Interviewer: What is the target, and where does the binder sit?

Designer: It is a BolA family transcriptional regulator from unclassified Pelagibacteraceae. A nanobody is modelled against a patch made mostly of helices and loops. All structures and outcomes here come from prediction rather than measurement, and real binding may differ.

Interviewer: The target sequence is: MDINQLSKKIENKLLNDTSIKNVKIIDNTYKHLKHNSHQKGKYHIKLEIKSEILKKTNRIQSNKVIYKILSEELKTDIHSLQISFI

The starting nanobody is: QVQLVESGGGLVQAGGSLRLSCAASGFTFSTYAMHWYRQAPGKEREWVAAIGGISLLTHYADSVKGRFTISRDNAKNTVYLQMNSLKPEDTAVYYCNVDIRSVGGPSPEYWGQGTQVTVSA

Here is the predicted structure of the unmutated complex.
Amino acid sequence: MDINQLSKKIENKLLNDTSIKNVKIIDNTYKHLKHNSHQKGKYHIKLEIKSEILKKTNRIQSNKVIYKILSEELKTDIHSLQISFI
Amino acid sequence: QVQLVESGGGLVQAGGSLRLSCAASGFTFSTYAMHWYRQAPGKEREWVAAIGGISLLTHYADSVKGRFTISRDNAKNTVYLQMNSLKPEDTAVYYCNVDIRSVGGPSPEYWGQGTQVTVSA
């Protein structure tokens, strides 16, 4: 799955769950090409998520919500996931 | 084809309770947020409650917080609205709703036919 296909899938899944107003997806894979943790065909992704409810929630619980929504993609396409709530 | 069918409405005395159901078909129910709306005679349709698909997070309008509870059963493709401490002001037709959003494509919304709730003084 290329990065454009993955980004659309992530955005659709997040927007069709509740409370998320906007998502920005940032591909940071280029920053990790020299590290031992880099896996071929997997991406290093940062999400900037606009959600008043998740922003007010405990950060550990808010991250768990996002990880639950994206559990399949984390197994197959995402090597690392960084999340910011805005 | 997406279908939403509400049931469970009726006549109840103030202070009473009702449980509404919305049976859903024609889409992957478990991944989409579901909503309840209501419309009183002569008023605009107003949002009541929402529940997330995967997240299961719940949200309520201020007018119903603490009295209404939204829930879902993904095995039955059904969303519920438990309405307690009912007031005459809750009298309305209650509608089930889903928005199916697609980035770069159509984002249709679907509505049920509604179920009447009447709360007598």
């Amino acid at each position: 799955m290329d990065i454009n296909q993955l980004s659309k899938k992530i955005e659709n899944k997040l927007l069709n769950d509740t409370s998320i107003k906007n998502v920005k997806i940032i591909d940071n894979t280029y920053k990790h090409l020299k590290h031992n943790s880099h896996q071929k065909g997997k991406y290093h992704i940062k999400l900037e998520i606009k959600s008043e409810i998740l922003k007010k929630t405990n950060r550990i619980q808010s991250n768990k919500v996002i990880y639950k929504i994206l559990s399949e993609e984390l197994k197959t396409d995402i090597h690392s996931l960084q999340i910011s709530f805005i | 084809q997406v279908q939403l069918v509400e049931s469970g409405g009726g006549l109840v005395q103030a202070g009473g309770s009702l449980r509404l159901s919305c049976a859903a078909s024609g889409f992957t129910f478990s991944t989409y947020a579901m909503h309840w709306y209501r419309q009183a005679p002569g008023k605009e349709r107003e949002w009541v409650a929402a529940i997330g698909g995967i997240s299961l997070l719940t949200h309520y309008a201020d007018s119903v917080k603490g009295r209404f509870t939204i829930s879902r059963d993904n095995a039955k493709n059904t969303v519920y609205l438990q309405m307690n401490s009912l007031k005459p002001e809750d009298t309305a037709v209650y509608y089930c709703n889903v928005d199916i959003r697609s980035v770069g494509g159509p984002s249709p919304e679907y509505w049920g036919q509604g179920t009447q709730v009447t709360v007598s003084a």

Numbering is sequential along each chain, not an antibody scheme. Each variant is built on the best design so far, the template.

Take A33P with G52D. In CDR1, binder Ala33 shares a backbone hydrogen bond with target Asn16 and rests against Asp17 and Thr18, which Gly52 in CDR2 grazes. Does the pair favour or disfavour binding?

Designer: It is predicted to disfavour binding, and no reliable pose emerges. Proline lacks a backbone NH to donate, and aspartate may repel target Asp17, so either could be responsible.

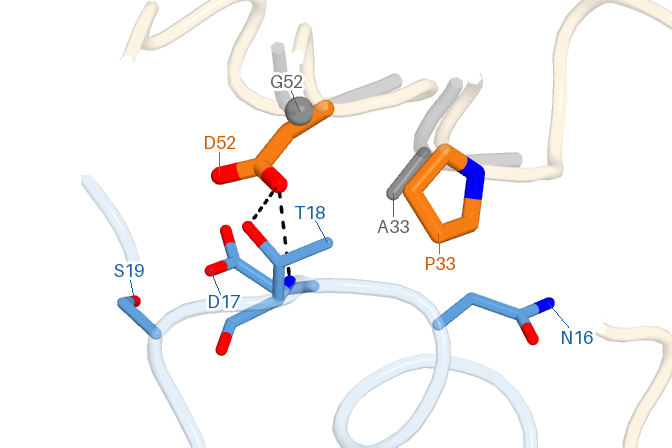
A33P and G52D beside target Asn16 to Ser19, with old side chains gray, new ones orange and target residues blue. Only one of the repeated predictions is pictured each time, with dashes for its possible hydrogen bonds; a bond that most other predictions lack is treated as absent in the text.

Interviewer: Is G52D favourable or unfavourable with L57V? Binder Leu57, in CDR2, only brushes target Thr18, Ser19, Leu54 and Val65.

Designer: Unfavourable in the prediction, again with an uncertain placement. Suspicion falls on the shared G52D, though it is never tested alone.

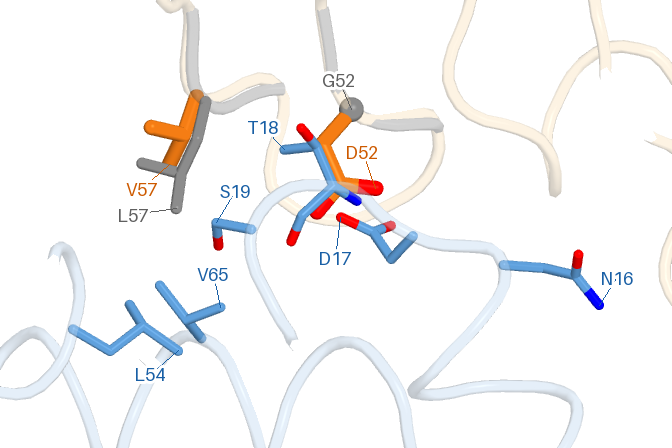
G52D and L57V overlaid on the template's pose, near target Asp17, Thr18, Leu54 and Val65.

Interviewer: Consider L57F with V103I. Binder Val103, in CDR3, touches target Glu11 and Asn12, with a backbone hydrogen bond to the latter. Is binding tightened or loosened?

Designer: Greatly tightened, by the look of the model, and this becomes the template. Phe57 lies against target Ile53, Leu54 and Val65, while Ile103 adds Lys8 but drops the hydrogen bond. Binder Arg101 bonds to the backbone of target Ile20, and the bond to target Lys68 passes from binder Ile54 to Ser55. The ring probably covers a hydrophobic patch that leucine hardly reaches, though both changes may contribute.

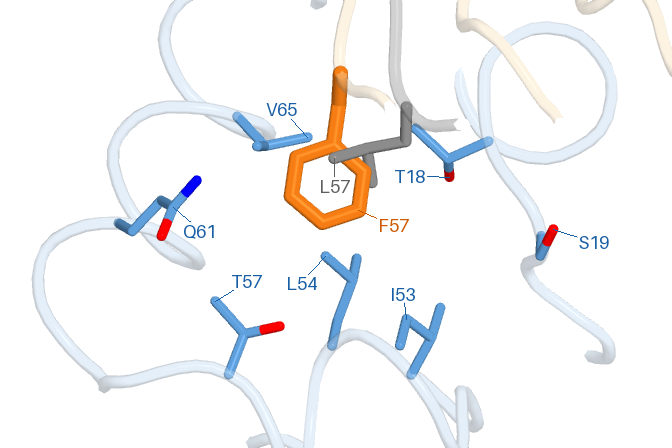
L57F among target Ile53, Leu54, Thr57 and Val65.

Interviewer: In CDR3, Asp99 grazes target Asn16, and Ile103 touches Lys8, Glu11 and Asn12. Will D99K with I103H let the binder engage more strongly?

Designer: Yes, more strongly, as predicted, and both carry forward. His103 touches only target Glu11 but hydrogen-bonds to it. Binder Arg101 gains packing and a hydrogen bond with target Lys21, while binder Gly53 loses its bond to Asp17. Lys99 still hardly meets the target, so its contacts explain little.

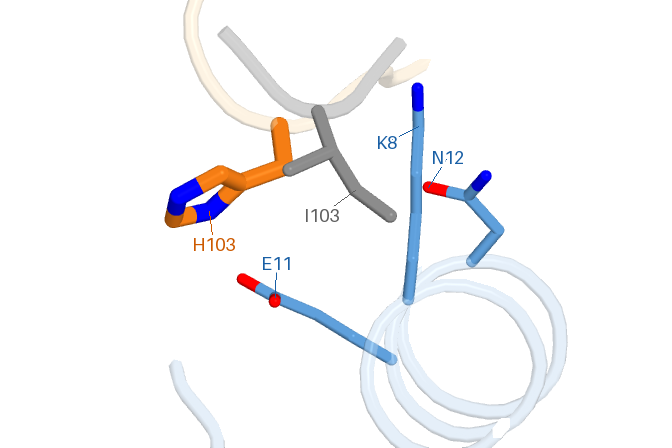
I103H beside target Lys8, Glu11 and Asn12.

Interviewer: Binder Tyr32, in CDR1, leans on target Asn16, and Phe57 covers the hydrophobic patch. What do Y32E and F57H do to binding?

Designer: They strongly disfavour it in the model, leaving no trustworthy pose. Histidine may be too polar for the patch, and glutamate removes the ring next to Asn16.

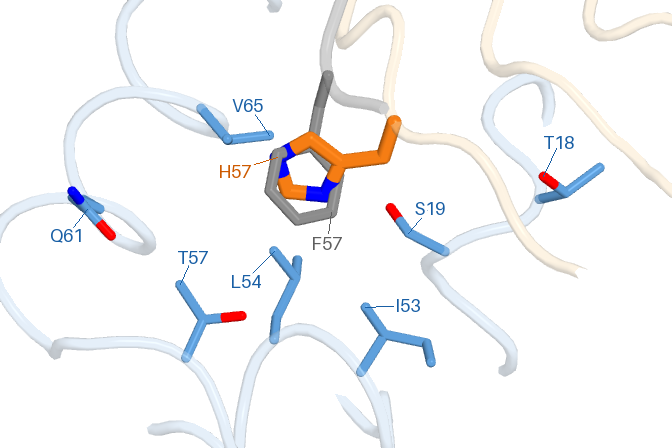
F57H facing target Ile53, Leu54 and Val65.

Interviewer: How about A33L, L56Q and H103I? Binder Ala33 bonds to the backbone of target Asn16, Leu56 in CDR2 skims Lys68, and His103 bonds to Glu11.

Designer: Favourable, as computed, giving a new template. Leu33 keeps the backbone bond and adds packing against target Thr18 and Ser19. Ile103 regains Lys8 and Asn12, Gln56 has no lasting contact, and binder Arg101 stops packing against Lys21. Broader nonpolar contact plausibly outweighs the lost histidine bond.

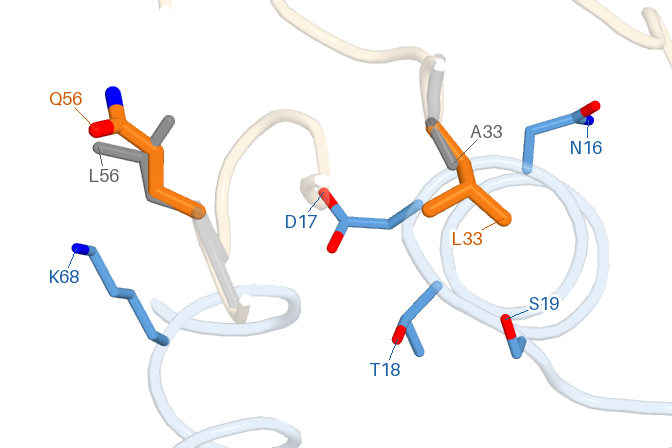
A33L and L56Q with target Asn16 to Ser19 and Lys68.

Interviewer: Binder Ser55, in CDR2, holds target Asp17 through backbone and side-chain hydrogen bonds and touches Ile69. Phe57 now meets target Ile53, Leu54, Thr57 and Val65. Do S55N and F57T tighten or loosen binding?

Designer: They are expected to loosen it greatly, and the binder has no dependable placement. Threonine is probably too small to replace the ring, and asparagine may add to the cost.

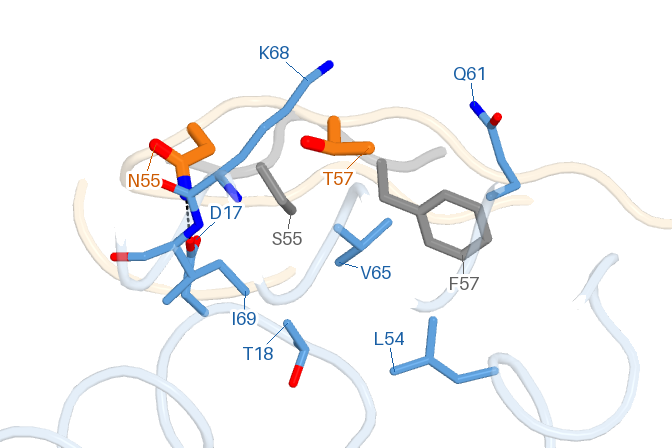
S55N and F57T near target Asp17, Leu54, Val65 and Ile69.

Interviewer: Binder Leu33 rests on target Thr18 and Ser19, Phe57 fills the patch, and Ile100 in CDR3 grazes Asn16. Will L33A, F57L and I100M strengthen engagement?

Designer: No, predicted engagement is far weaker. Ala33 keeps only its backbone bond, Leu57 reaches only target Val65, and Met100 remains marginal. Binder Ile103 also loses Lys8 and Asn12. The smaller side chains at 33 and 57 seem to leave surface uncovered.

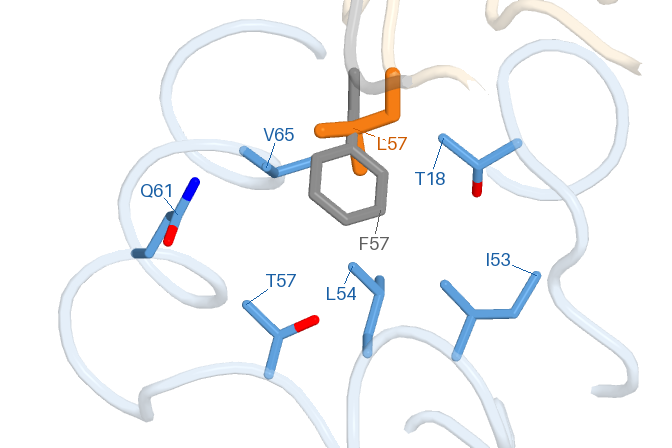
F57L beside target Ile53, Leu54, Thr57 and Val65.

Interviewer: Binder Gly53, in CDR2, now bonds backbone to backbone with target Asp17. Phe57 sits on the patch, and Ile103 on Lys8, Glu11 and Asn12. Do G53L, F57Y and I103V favour or disfavour binding?

Designer: They heavily disfavour predicted binding. Without a credible pose I can only suggest that leucine crowds the loop, or that tyrosine's hydroxyl suits the patch poorly.

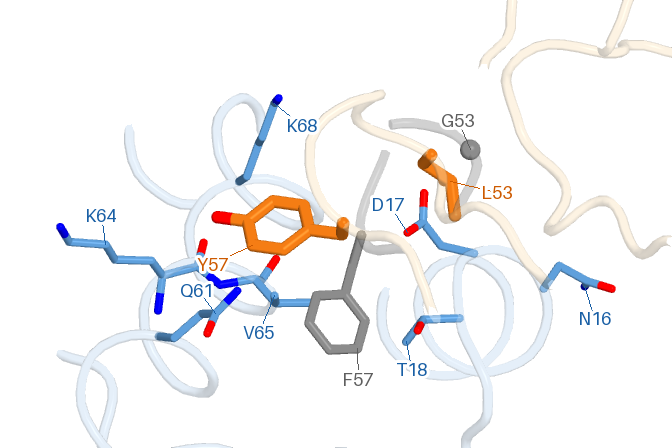
F57Y and G53L overlaid on the template's pose, near target Asp17, Gln61 and Val65.

Interviewer: Are Y32H, H59V and I100E favourable or unfavourable? Binder Tyr32 touches target Asn16, Ile100 skims it, and His59 in CDR2 hydrogen-bonds to target Ser19 and touches Ile53.

Designer: Very unfavourable, the model says. His32 gains a bond to Asn16, Glu100 stays peripheral, and binder Val59 and Trp47 meet target Ile53 and Lys56. But the Ser19 bond disappears, and binder Gly53, Ile54 and Phe57 lose contacts with target Asp17, Lys68 and Thr57 respectively. The additions apparently cannot compensate for a disturbed CDR2.

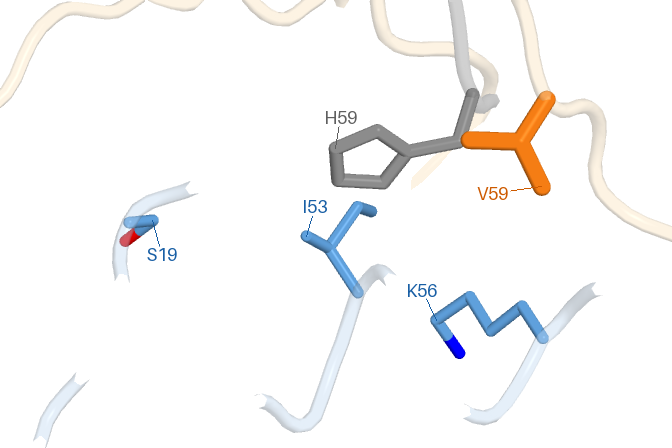
H59V with target Ser19, Ile53 and Lys56.

Interviewer: Binder Ser55 bonds to target Asp17, and His59 to Ser19. With S55N and H59S, is binding tighter or looser?

Designer: Much looser, by the look of the prediction. Asn55 actually adds contacts with target Val65 and the Asp17 backbone. However, Ser59 loses Ser19 and scarcely reaches target Ile53, while binder Ile54 and Phe57 lose target Ile69 and Leu54 respectively. Removing His59 is a plausible cause, though not an isolated one.

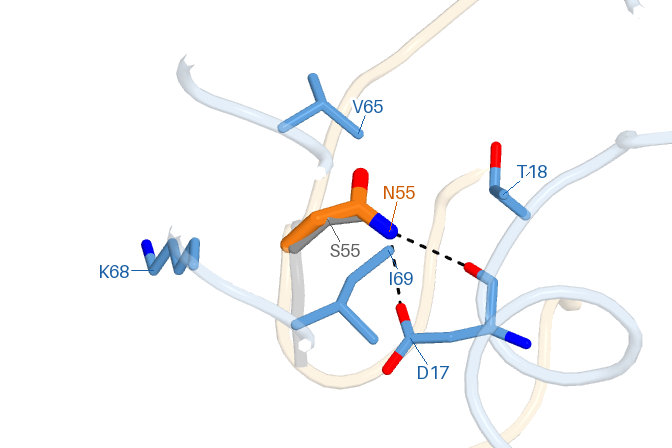
S55N beside target Asp17, Val65 and Ile69.

Interviewer: Binder Ile54, in CDR2, lies against target Lys68 and Ile69, its backbone bonding to Asp17. Will I54V, with F57S at the hydrophobic patch, make the binder engage more strongly?

Designer: No, far less strongly in the model. Val54 retains only the backbone bond, Ser57 just brushes target Val65, and binder His59 loses Ser19. Both replacements look too short to maintain the packing.

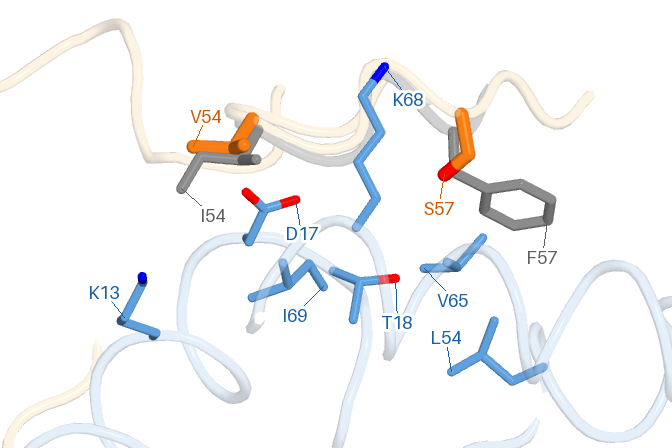
F57S and I54V near target Leu54, Val65, Lys68 and Ile69.

Interviewer: Binder Leu33 covers target Thr18 and Ser19, Ile54 covers Lys68 and Ile69, and Phe57 the patch. How do L33Y, I54E and F57L affect binding?

Designer: They are computed to disfavour it sharply, with no settled pose. Tyrosine may be too bulky, glutamate brings negative charge near target Asp17, and leucine gives up the ring.

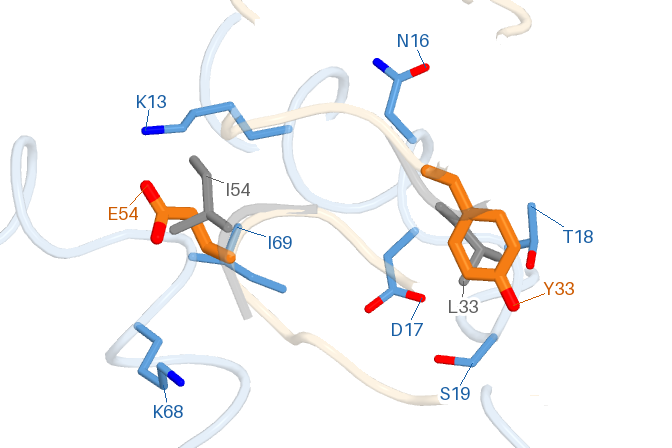
L33Y and I54E near target Asp17, Thr18, Lys68 and Ile69.

Interviewer: Binder Gly53 and Ile54 both hold target Asp17 through their backbones. Is G53A with I54Y favourable or unfavourable?

Designer: Unfavourable, as modelled. Ala53 adds contact with Asp17, but Tyr54 lies against target Lys13 and Asp17 instead of Lys68 and Ile69, and binder Leu33 loses Ser19. Isoleucine's packing may be worth more than what replaces it.

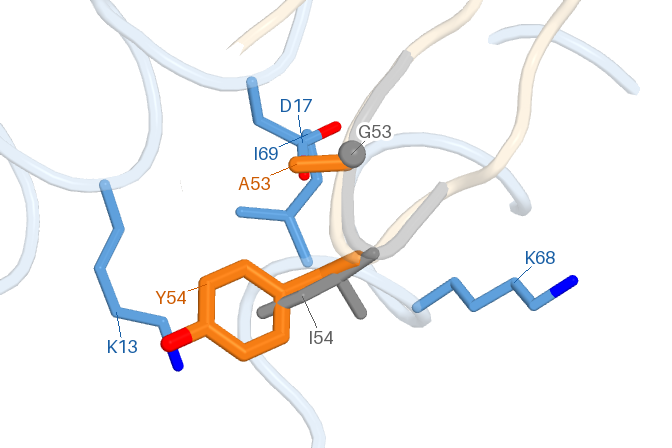
I54Y and G53A with target Lys13, Asp17, Lys68 and Ile69.

Interviewer: Binder Tyr32 rests on target Asn16, and Ser55 bonds to Asp17. Do Y32R and S55D tighten or loosen binding?

Designer: Predicted binding is greatly loosened, and the placement is unreliable. Aspartate would put one carboxylate against another at target Asp17, so repulsion is likely, though arginine could also matter.

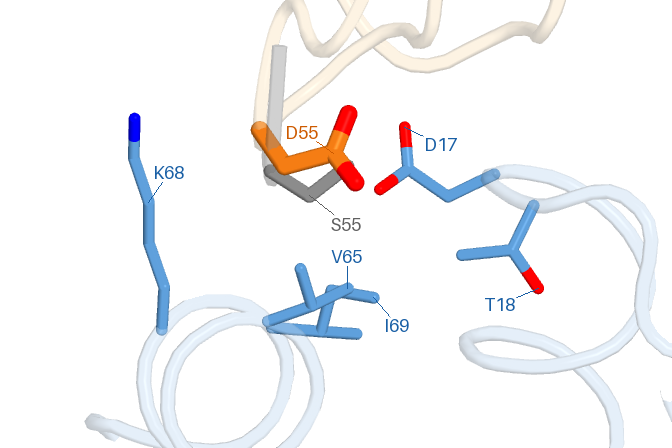
S55D near target Asp17, Thr18 and Ile69.

Interviewer: Binder Lys99 grazes target Asn16, and Ile103 spans Lys8, Glu11 and Asn12. Will K99D with I103V give stronger engagement?

Designer: No, it is expected to be weaker. Val103 keeps only Glu11, and Asp99 remains marginal. Binder Leu33 loses Ser19, although Arg101 gains a bond to the backbone of target Leu15. Valine's shorter reach could explain it, as could the charge reversal.

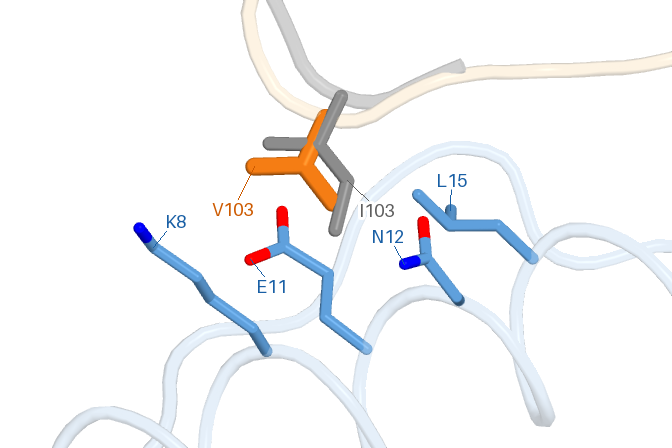
I103V beside target Lys8, Glu11, Asn12 and Leu15.

Interviewer: Which design comes out best overall?

Designer: The template carrying A33L, L56Q, L57F, D99K and V103I. It is predicted to bind far better than the start, with a confidently modelled interface. Its sequence is: QVQLVESGGGLVQAGGSLRLSCAASGFTFSTYLMHWYRQAPGKEREWVAAIGGISQFTHYADSVKGRFTISRDNAKNTVYLQMNSLKPEDTAVYYCNVKIRSIGGPSPEYWGQGTQVTVSA

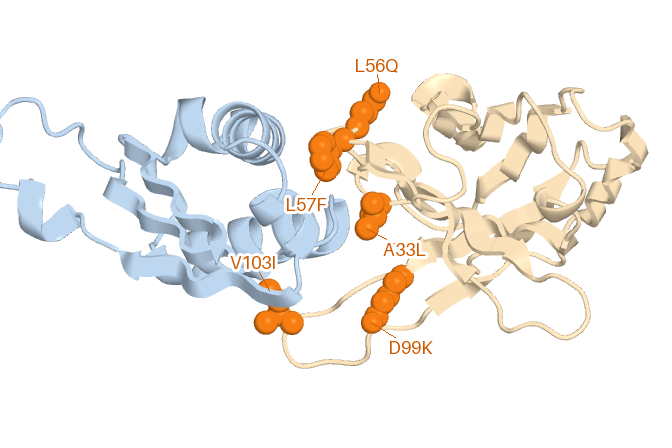
The whole final complex, target pale blue and binder pale orange, with side chains that differ from the start as orange spheres.

Interviewer: What does this target want from a binder?

Designer: The predictions favour hydrogen bonds along target Asn16 to Lys21, flanked by nonpolar packing. Binder Gly53, Ile54 and Ser55 hold Asp17, His59 bonds to Ser19, and Arg101 bonds to Asn16, Ile20 and Lys21.

For packing, they favour phenylalanine at binder position 57 over target Ile53, Leu54, Thr57 and Val65. They also favour sizeable aliphatic side chains: binder Leu33 on target Thr18 and Ser19, Ile54 on Lys68 and Ile69, and Ile103 on Lys8, Glu11 and Asn12. Binder Tyr32 stays against Asn16.

Because the changes come in groups, each preference is an inference. Still, the predictions argue against acidic residues near target Asp17, smaller or more polar residues at binder position 57, and giving up the binder's His59, even when new contacts appear elsewhere.